The target is a putative bacterial pre-16S rRNA nuclease.

Target sequence: MDRLMGLDVGDRTIGVAVSDLLMITAQGVTTIKRTNIKNDINELKKIIDEYKVTKIVAGLPKMLNGSVGIQGEKVLSFLEKLKKHVDLPIELEDERFTTSISERMLIDADVKRKKRKEVIDKLAAVHILSGYMQRIK

Starting nanobody, numbered sequentially along the chain: EVQLQESGGGLVQAGGSLRLSCAASGSTFSIIISGWYRQAPGKQREVVAVIIGTNGIFYVDSVKGRFTISRDNAKNTVYLQMNSLKPEDTAVYYCNVVLDDPDGTIEWGKGTLVTVSS

Co-folded model of the target and the binder:
Amino acid sequence: MDRLMGLDVGDRTIGVAVSDLLMITAQGVTTIKRTNIKNDINELKKIIDEYKVTKIVAGLPKMLNGSVGIQGEKVLSFLEKLKKHVDLPIELEDERFTTSISERMLIDADVKRKKRKEVIDKLAAVHILSGYMQRIK
Amino acid sequence: EVQLQESGGGLVQAGGSLRLSCAASGSTFSIIISGWYRQAPGKQREVVAVIIGTNGIFYVDSVKGRFTISRDNAKNTVYLQMNSLKPEDTAVYYCNVVLDDPDGTIEWGKGTLVTVSS
């Protein structure tokens, strides 16, 4: 019985999604407001425990040429530290195009700016996890 | 050009159920994202539910456990099953889609009114 957790690690927030137990669907769970690395990881551990997560899928922003830029390096640094505190596999998923589409959709819908950010972070995590699940099938 | 046709709105008593449908026609591009939004009188439009492909799902907290978004790719139709309806769910409901064309075209439905009486 496997449950995946999708992560969109940003500078100020972490979007979180989880799969169902059959790994057919991905659903947004929450957005963590980042404070410091230890607190951020503790918040993730609470979610891991609550949902019985067995694998983490994190988005890796890459530049258009496929290389890892400054933002991607920040994500990799966070994940390296996360590995020291959780005993779970962490897989990477290329997210070059998924987050911007969700943002455009919400702006086009004229959703309030504050509400947009909360939704965008969760949708980005859903995009990452859904893409991973479709790719491994 | 994609055209969206919404159906399933109407008047229902609190605790009741409605199923909204949004059928897409007129394009060879695939739909990659579909969403339901609502606008209550005097309020800004808010997101209700989003489906990415067929398996990535988001709900706003106020509808979790009551509403279910789903999609039938063969029919190019997205659904919103609304259970345990509350007067606060009263709004015009809109669907939209994002197409898998080079520009990521976004198309909107015209809306369907849902009224939940107490």
């Amino acid at each position: 019985m496997d449950r995946l957790m999708g992560l969109d690690v940003g500078d100020r927030t972490i979007g979180v999604a989880v799969s169902d137990l059959l790994m057919i669907t991905a659903q947004g769970v929450t957005t963590i407001k980042r404070t410091n690395i230890k607190n951020d990881i503790n918040e993730l551990k609470k979610i891991i425990d609550e949902y019985k997560v067995t694998k983490i899928v994190a988005g890796l922003p890459k530049m258009l040429n496929g290389s890892v830029g400054i933002q991607g390096e920040k994500v990799l640094s966070f994940l390296e530290k996360l590995k020291k505190h959780v005993d779970l596999p962490i897989e990477l998923e290329d997210e070059r195009f998924t987050t911007s589409i969700s943002e455009r959709m919400l702006i086009d819908a004229d959703v309030k700016r504050k509400k947009r950010k909360e939704v965008i972070d969760k949708l980005a995590a859903v995009h990452i996890l859904s893409g991973y699940m479709q790719r491994i099938k | 050009e994609v055209q969206l046709q919404e159906s399933g709105g109407g008047l229902v008593q609190a605790g009741g159920s409605l199923r909204l449908s949004c059928a897409a026609s007129g394009s060879t591009f695939s739909i990659i994202i579909s969403g339901w939004y609502r606008q209550a009188p005097g309020k800004q439009r808010e997101v209700v539910a989003v489906i990415i492909g067929t398996n990535g799902i988001f709900y706003v907290d106020s509808v979790k456990g009551r509403f279910t978004i789903s999609r039938d790719n063969a029919k190019n139709t997205v659904y919103l099953q609304m259970n345990s309806l509350k007067p606060e769910d009263t709004a015009v409901y809109y669907c939209n889609v994002v197409l898998d064309d080079p520009d990521g075209t976004i198309e909107w439905g015209k809306g369907t009114l849902v009224t939940v009486s107490s």

All structures and binding outcomes here were computed, not measured in experiments.

## Round 1: Asn55Gln

In the binder's CDR2, Asn55 hydrogen-bonded to target Ser130 and paired backbone to backbone with target Ala26. With Asn55Gln, the binder was predicted to bind about as tightly as before. Gln55 kept the backbone pairing but traded Ser130 for a hydrogen bond to the backbone of target Ile24, probably an even exchange. The parent sequence kept Asn55.

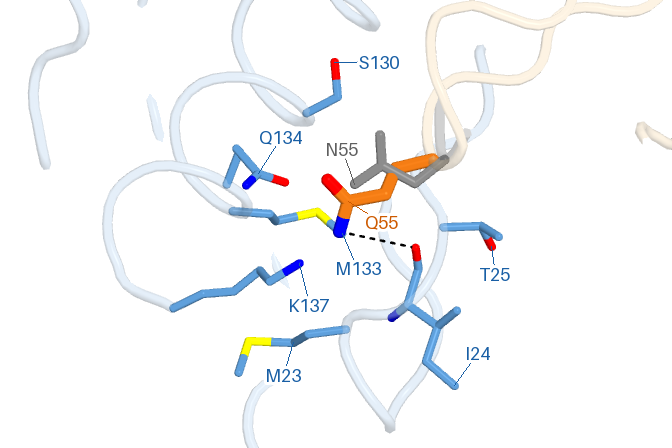
Asn55Gln near target Ile24, Thr25 and Ser130, with the old side chain gray, the new one orange and target residues blue. The close-ups each come from a single predicted structure, whose polar contacts are dashed; the text counts only contacts that most of the models share.

## Round 2: Ile57Leu

Ile57, also in CDR2, rested against target Thr25 and made backbone hydrogen bonds with Ala26 and Gly28 in a target strand. Changing it to leucine increased the predicted affinity. Leu57 preserved those contacts and added packing against target Gln27. Leucine branches farther from the backbone than isoleucine, which may have improved its fit along the strand. The substitution joined the parent sequence.

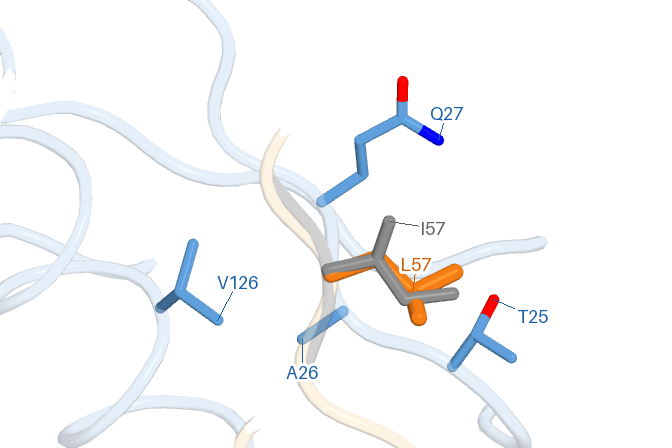
Ile57Leu beside target Thr25, Ala26 and Gln27.

## Round 3: Gly56Ser

Between those binder positions, Gly56 only grazed target Ala26, Val126 and Ser130. With Gly56Ser included, the binder was expected to fall far behind the parent sequence. No reliable bound structure emerged, so the reason is uncertain. Glycine fits tight spaces and allows unusual backbone angles, and either property could have mattered. Gly56 stayed.

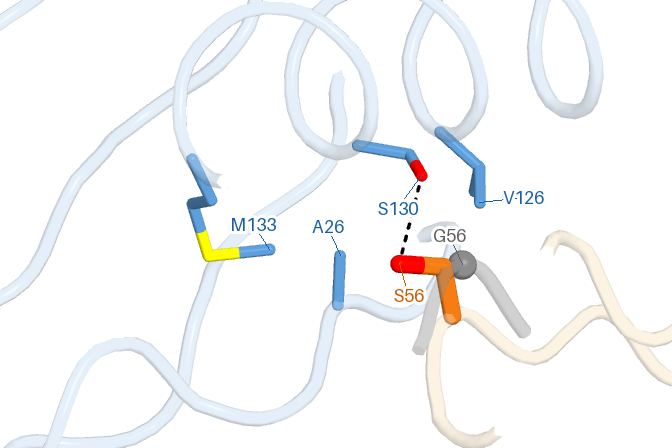
Gly56Ser near target Ala26, Val126 and Ser130.

## Round 4: Val50His

The binder's Val50, at the start of CDR2, sat against the hydrophobic target residues Met105 and Leu123. With Val50His in place, the binder underperformed the parent sequence in the predictions. His50 touched the same residues, while binder Tyr37 gained contacts with target Leu106 and Val111, and binder Val47 with Leu106. A larger, polar ring probably suited this greasy patch poorly despite the extra packing. Valine was retained.

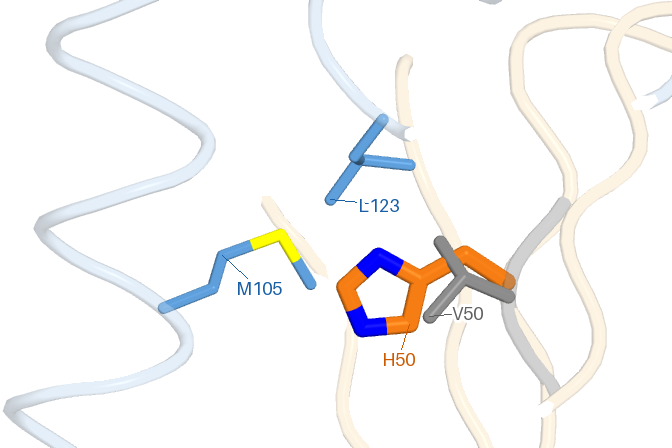
Val50His beside target Met105 and Leu123.

## Round 5: Val50Ala

The next substitution shrank the same valine that lay against target Met105 and Leu123. Predicted binding deteriorated sharply, and the complex could not be modelled with confidence. Alanine may have been too small to fill the space. Together with histidine, this suggested a need for a medium-sized nonpolar side chain, and Val50 remained.

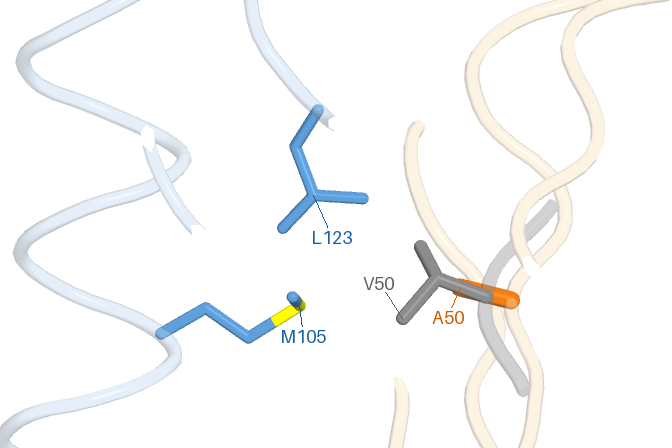
Val50Ala near target Met105 and Leu123.

## Round 6: Gly104Asn

In CDR3, the binder's Gly104 hydrogen-bonded through its backbone to the target's Arg104. With Gly104Asn, the modelled binder appeared to bind more tightly. That bond survived, and the gains lay elsewhere: binder Ile33 packed against target Ile101, binder Tyr37 met target Val111, and binder Asp61 formed a salt bridge with target Lys122. Replacing a flexible glycine may have steadied the loop. Asn104 was carried forward.

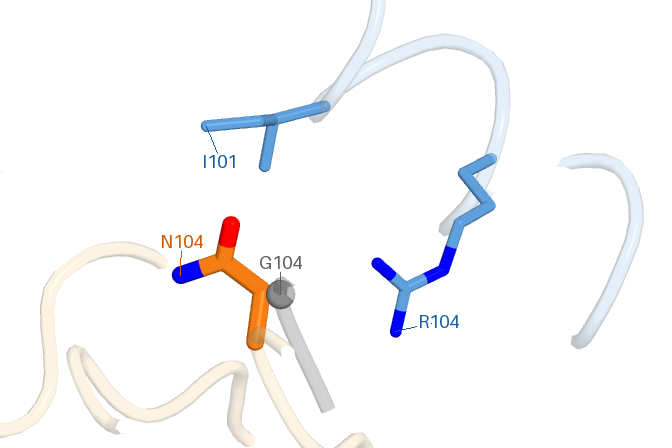
Gly104Asn near target Ile101 and Arg104.

## Round 7: Gly56Arg

This round placed a long, charged side chain at binder Gly56, which lightly brushed target Ala26, Val126 and Ser130. The change greatly decreased the predicted affinity and left no trustworthy model of the complex. Since small serine and large arginine fared alike, the position probably needed glycine itself. The parent sequence was unchanged.

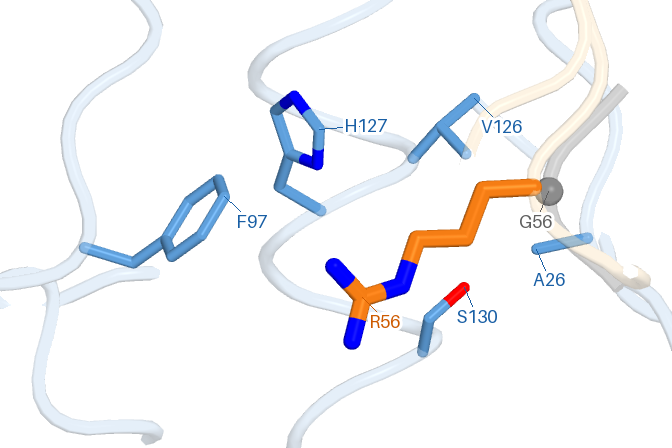
Gly56Arg near target Ala26, Val126, His127 and Ser130.

## Round 8: Ile52Leu/Phe58Leu

In CDR2, Ile52 lay against target Val126 and His127, while Phe58 covered target Val119, Lys122 and Leu123. With Ile52Leu/Phe58Leu included, the binder was expected to outbind the parent sequence.

Leu52 kept His127 and exchanged Val126 for target Phe97, while Leu58 retained the phenylalanine's partners. The Asp61 salt bridge disappeared, as did packing of binder Ile33 on target Ile101 and binder Val47 on target Val119. The leucines may have fitted this helical surface more comfortably, but neither was tested alone, so neither could take the credit. Both were kept.

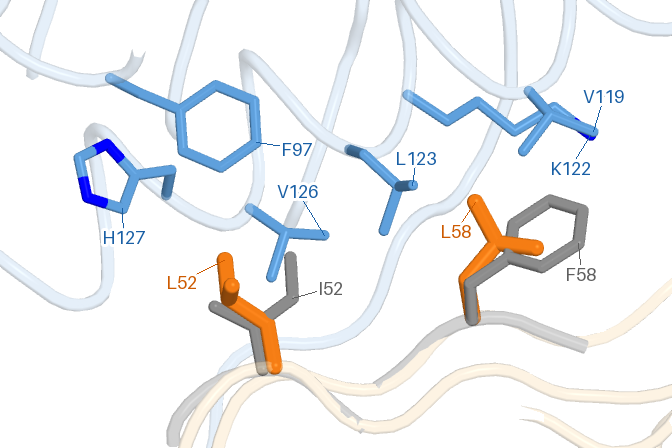
Ile52Leu/Phe58Leu beside target Phe97, Val119, Lys122, Leu123, Val126 and His127.

## Round 9: Asn96Gln

At the base of the binder's CDR3, Asn96 made only glancing contact with target Met105. With Asn96Gln in place, the binder roughly matched the parent sequence in predicted binding. The longer glutamine packed against Met105 and hydrogen-bonded to its backbone, while binder Leu52 shifted from target Phe97 to Leu123 and Val126. The contacts did not explain why this brought no gain. Asn96 stayed.

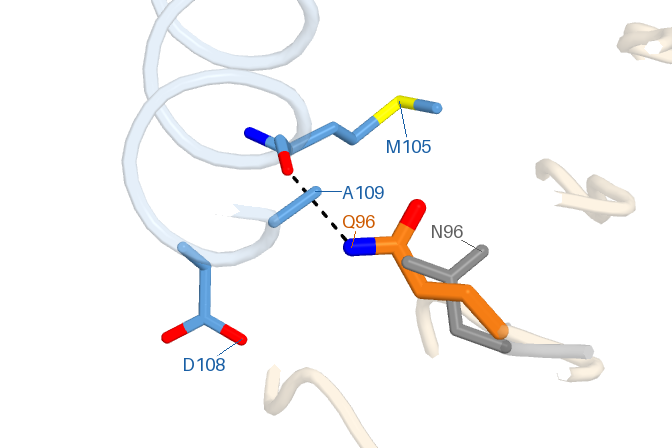
Asn96Gln near target Met105, Asp108 and Ala109.

## Round 10: Leu52Tyr

In the parent sequence, the binder's Leu52 nestled against target Phe97 and His127. After Leu52Tyr, computed binding deteriorated. Tyrosine gave up those partners, instead hydrogen-bonding to target Ser102 and leaning on target Leu123. The bulky ring probably could not sit where leucine or isoleucine had, beside His127, and the new bond did not appear to compensate. Leucine was retained.

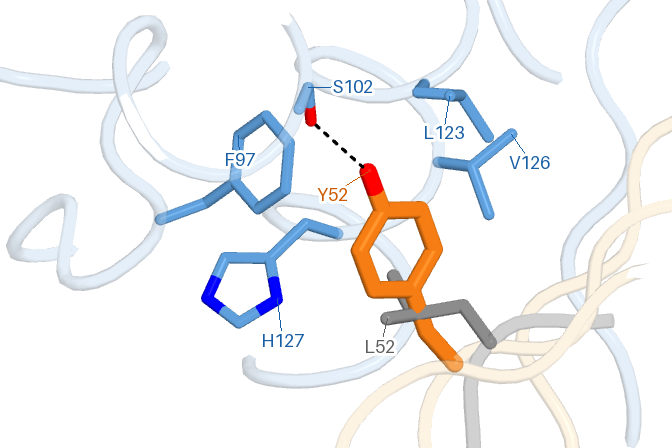
Leu52Tyr among target Phe97, Ser102, Leu123 and His127.

## Round 11: Gly53Ser

Gly53, in the binder's CDR2, had no consistent contact with the target. With Gly53Ser, the binder was predicted to bind more tightly. Ser53 itself scarcely reached target Gln134, but its neighbor Thr54 now packed against and hydrogen-bonded to target Ser130.

Binder Leu52 also moved from target Phe97 to Val126, binder Val50 lost target Met105, and binder Asn55 lost a hydrogen bond to the backbone of target Ile24. The benefit was probably indirect, with serine favoring a loop shape that brought Thr54 onto the helix. Ser53 entered the parent sequence.

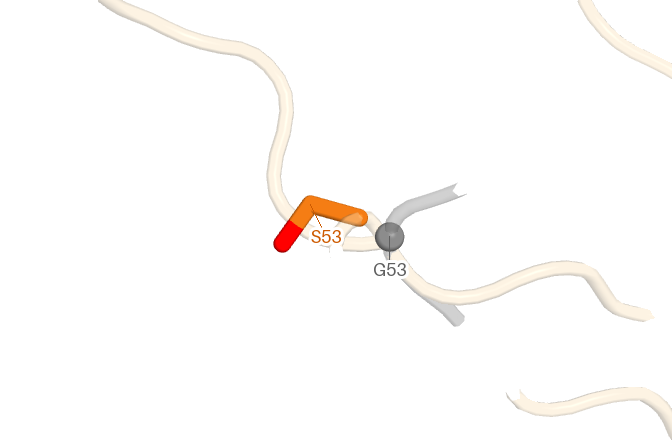
Gly53Ser, with no target residue close enough to be drawn.

## Round 12: Thr54His

The binder's Thr54 now hydrogen-bonded to target Ser130 and packed against both Ser130 and Gln134. Changing it to histidine decreased the predicted affinity. His54 kept the packing but not the hydrogen bond, a loss that probably outweighed added contacts of binder Ile32 with target Ile101 and binder Val50 with target Met105. Threonine stayed.

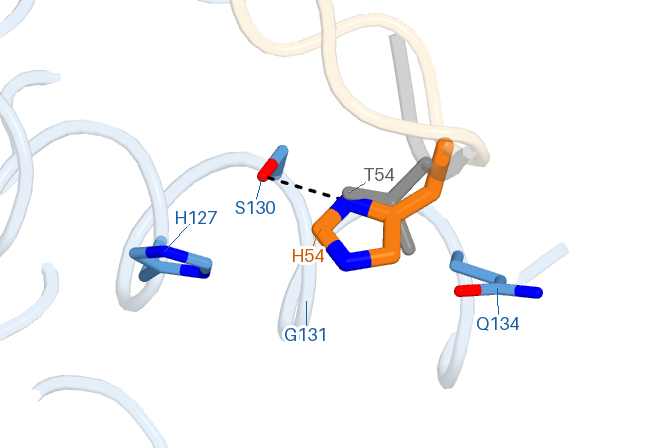
Thr54His beside target Ser130 and Gln134.

## Round 13: Asp103Gln

In CDR3, Asp103 used its backbone to hydrogen-bond to target Arg104. With Asp103Gln included, the binder was expected to track the parent sequence closely. The bond persisted, and binder Val50 regained target Met105. A backbone contact can survive a change of side chain, which probably explained why removing the charge mattered so little. The substitution was not carried forward.

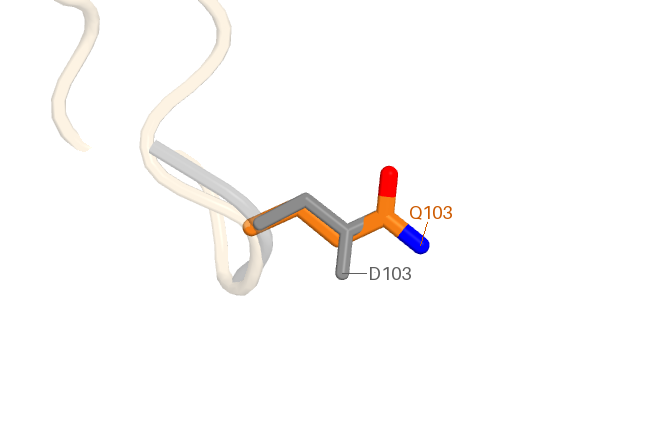
Asp103Gln, with no target residue near enough to appear.

## Round 14: Asn55Ile

By this round, binder Asn55 rested against target Thr25 and still paired with the backbone of target Ala26. With Asn55Ile in place, the binder fell far short of the parent sequence in the predictions.

Ile55 kept the pairing and packed against target Ile24, Ser130 and Gln134, and binder Val50 recovered target Met105. However, binder Thr54 lost its hold on Ser130 and Gln134, including the hydrogen bond. The branched, hydrophobic isoleucine seemed to displace its neighbor, whereas polar glutamine had been tolerated in an earlier parent sequence. Asn55 remained.

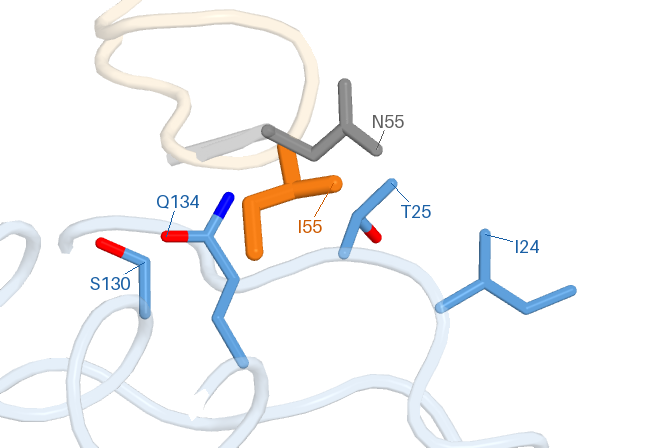
Asn55Ile among target Ile24, Thr25, Ser130 and Gln134.

## Round 15: Asn104Lys

The binder's Asn104 now packed against target Ile101 alongside its backbone hydrogen bond to target Arg104. After Asn104Lys, predicted binding remained comparable. Lysine preserved these contacts, although binder Asp103 lost its backbone bond to Arg104. Having a side chain here may have mattered more than its charge. The parent sequence kept asparagine.

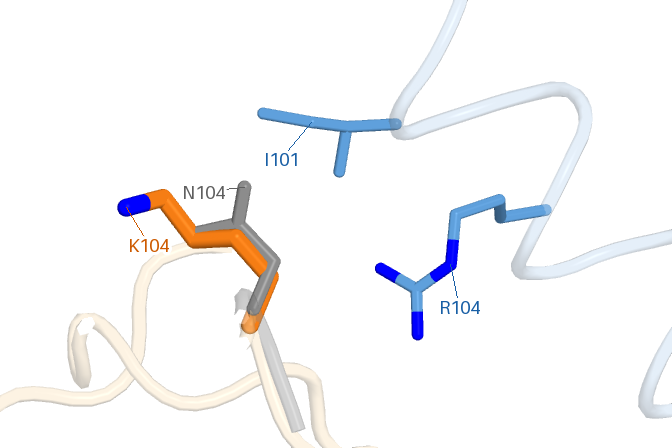
Asn104Lys beside target Ile101 and Arg104.

## What the predictions favor

The best design came from round 11 and carried Ile52Leu/Gly53Ser/Ile57Leu/Phe58Leu/Gly104Asn. It was predicted to bind far better than the starting nanobody, with a confidently modelled interface.

Final sequence: EVQLQESGGGLVQAGGSLRLSCAASGSTFSIIISGWYRQAPGKQREVVAVILSTNGLLYVDSVKGRFTISRDNAKNTVYLQMNSLKPEDTAVYYCNVVLDDPDNTIEWGKGTLVTVSS

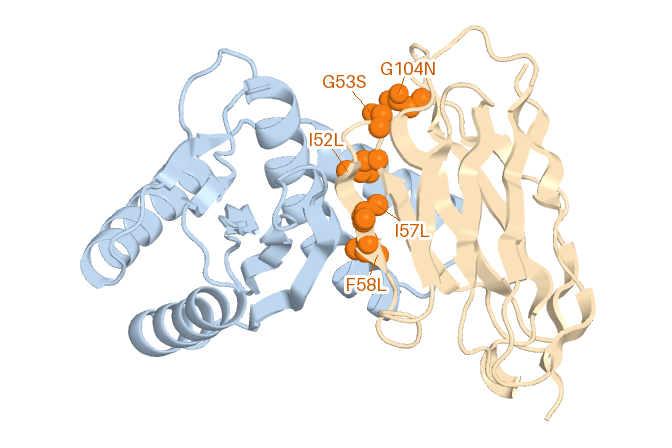
The final complex, with the target pale blue, the binder pale orange and side chains that differ from the start shown as orange spheres.

CDR2 carried much of the modelled interface. Binder residues 55 and 57 paired with the target backbone at Ala26 and Gly28, and the predictions favored a polar amide at 55, glycine at 56 and leucine at 57. Against the target helix bearing Leu123, Val126 and His127, they favored medium-sized aliphatic residues: Val50 and the jointly introduced Leu52 and Leu58. Farther along that helix, target Ser130 suited the small hydroxyl-bearing Thr54, apparently helped by Ser53.

CDR3 met target Arg104 through its backbone, and the predictions preferred asparagine or lysine to glycine at binder position 104. Other contacts were never varied: binder Ile33 and Val98 on target Met105, and framework Tyr37 and Trp108 around target Asp108 and Ala109.

The predictions argued against replacing binder Gly56, shrinking Val50, placing the polar rings tried at 50, 52 and 54, or putting isoleucine at 55. They favored a snug CDR2 that kept its backbone pairing and its hydrogen bond to target Ser130 over one that simply added contacts.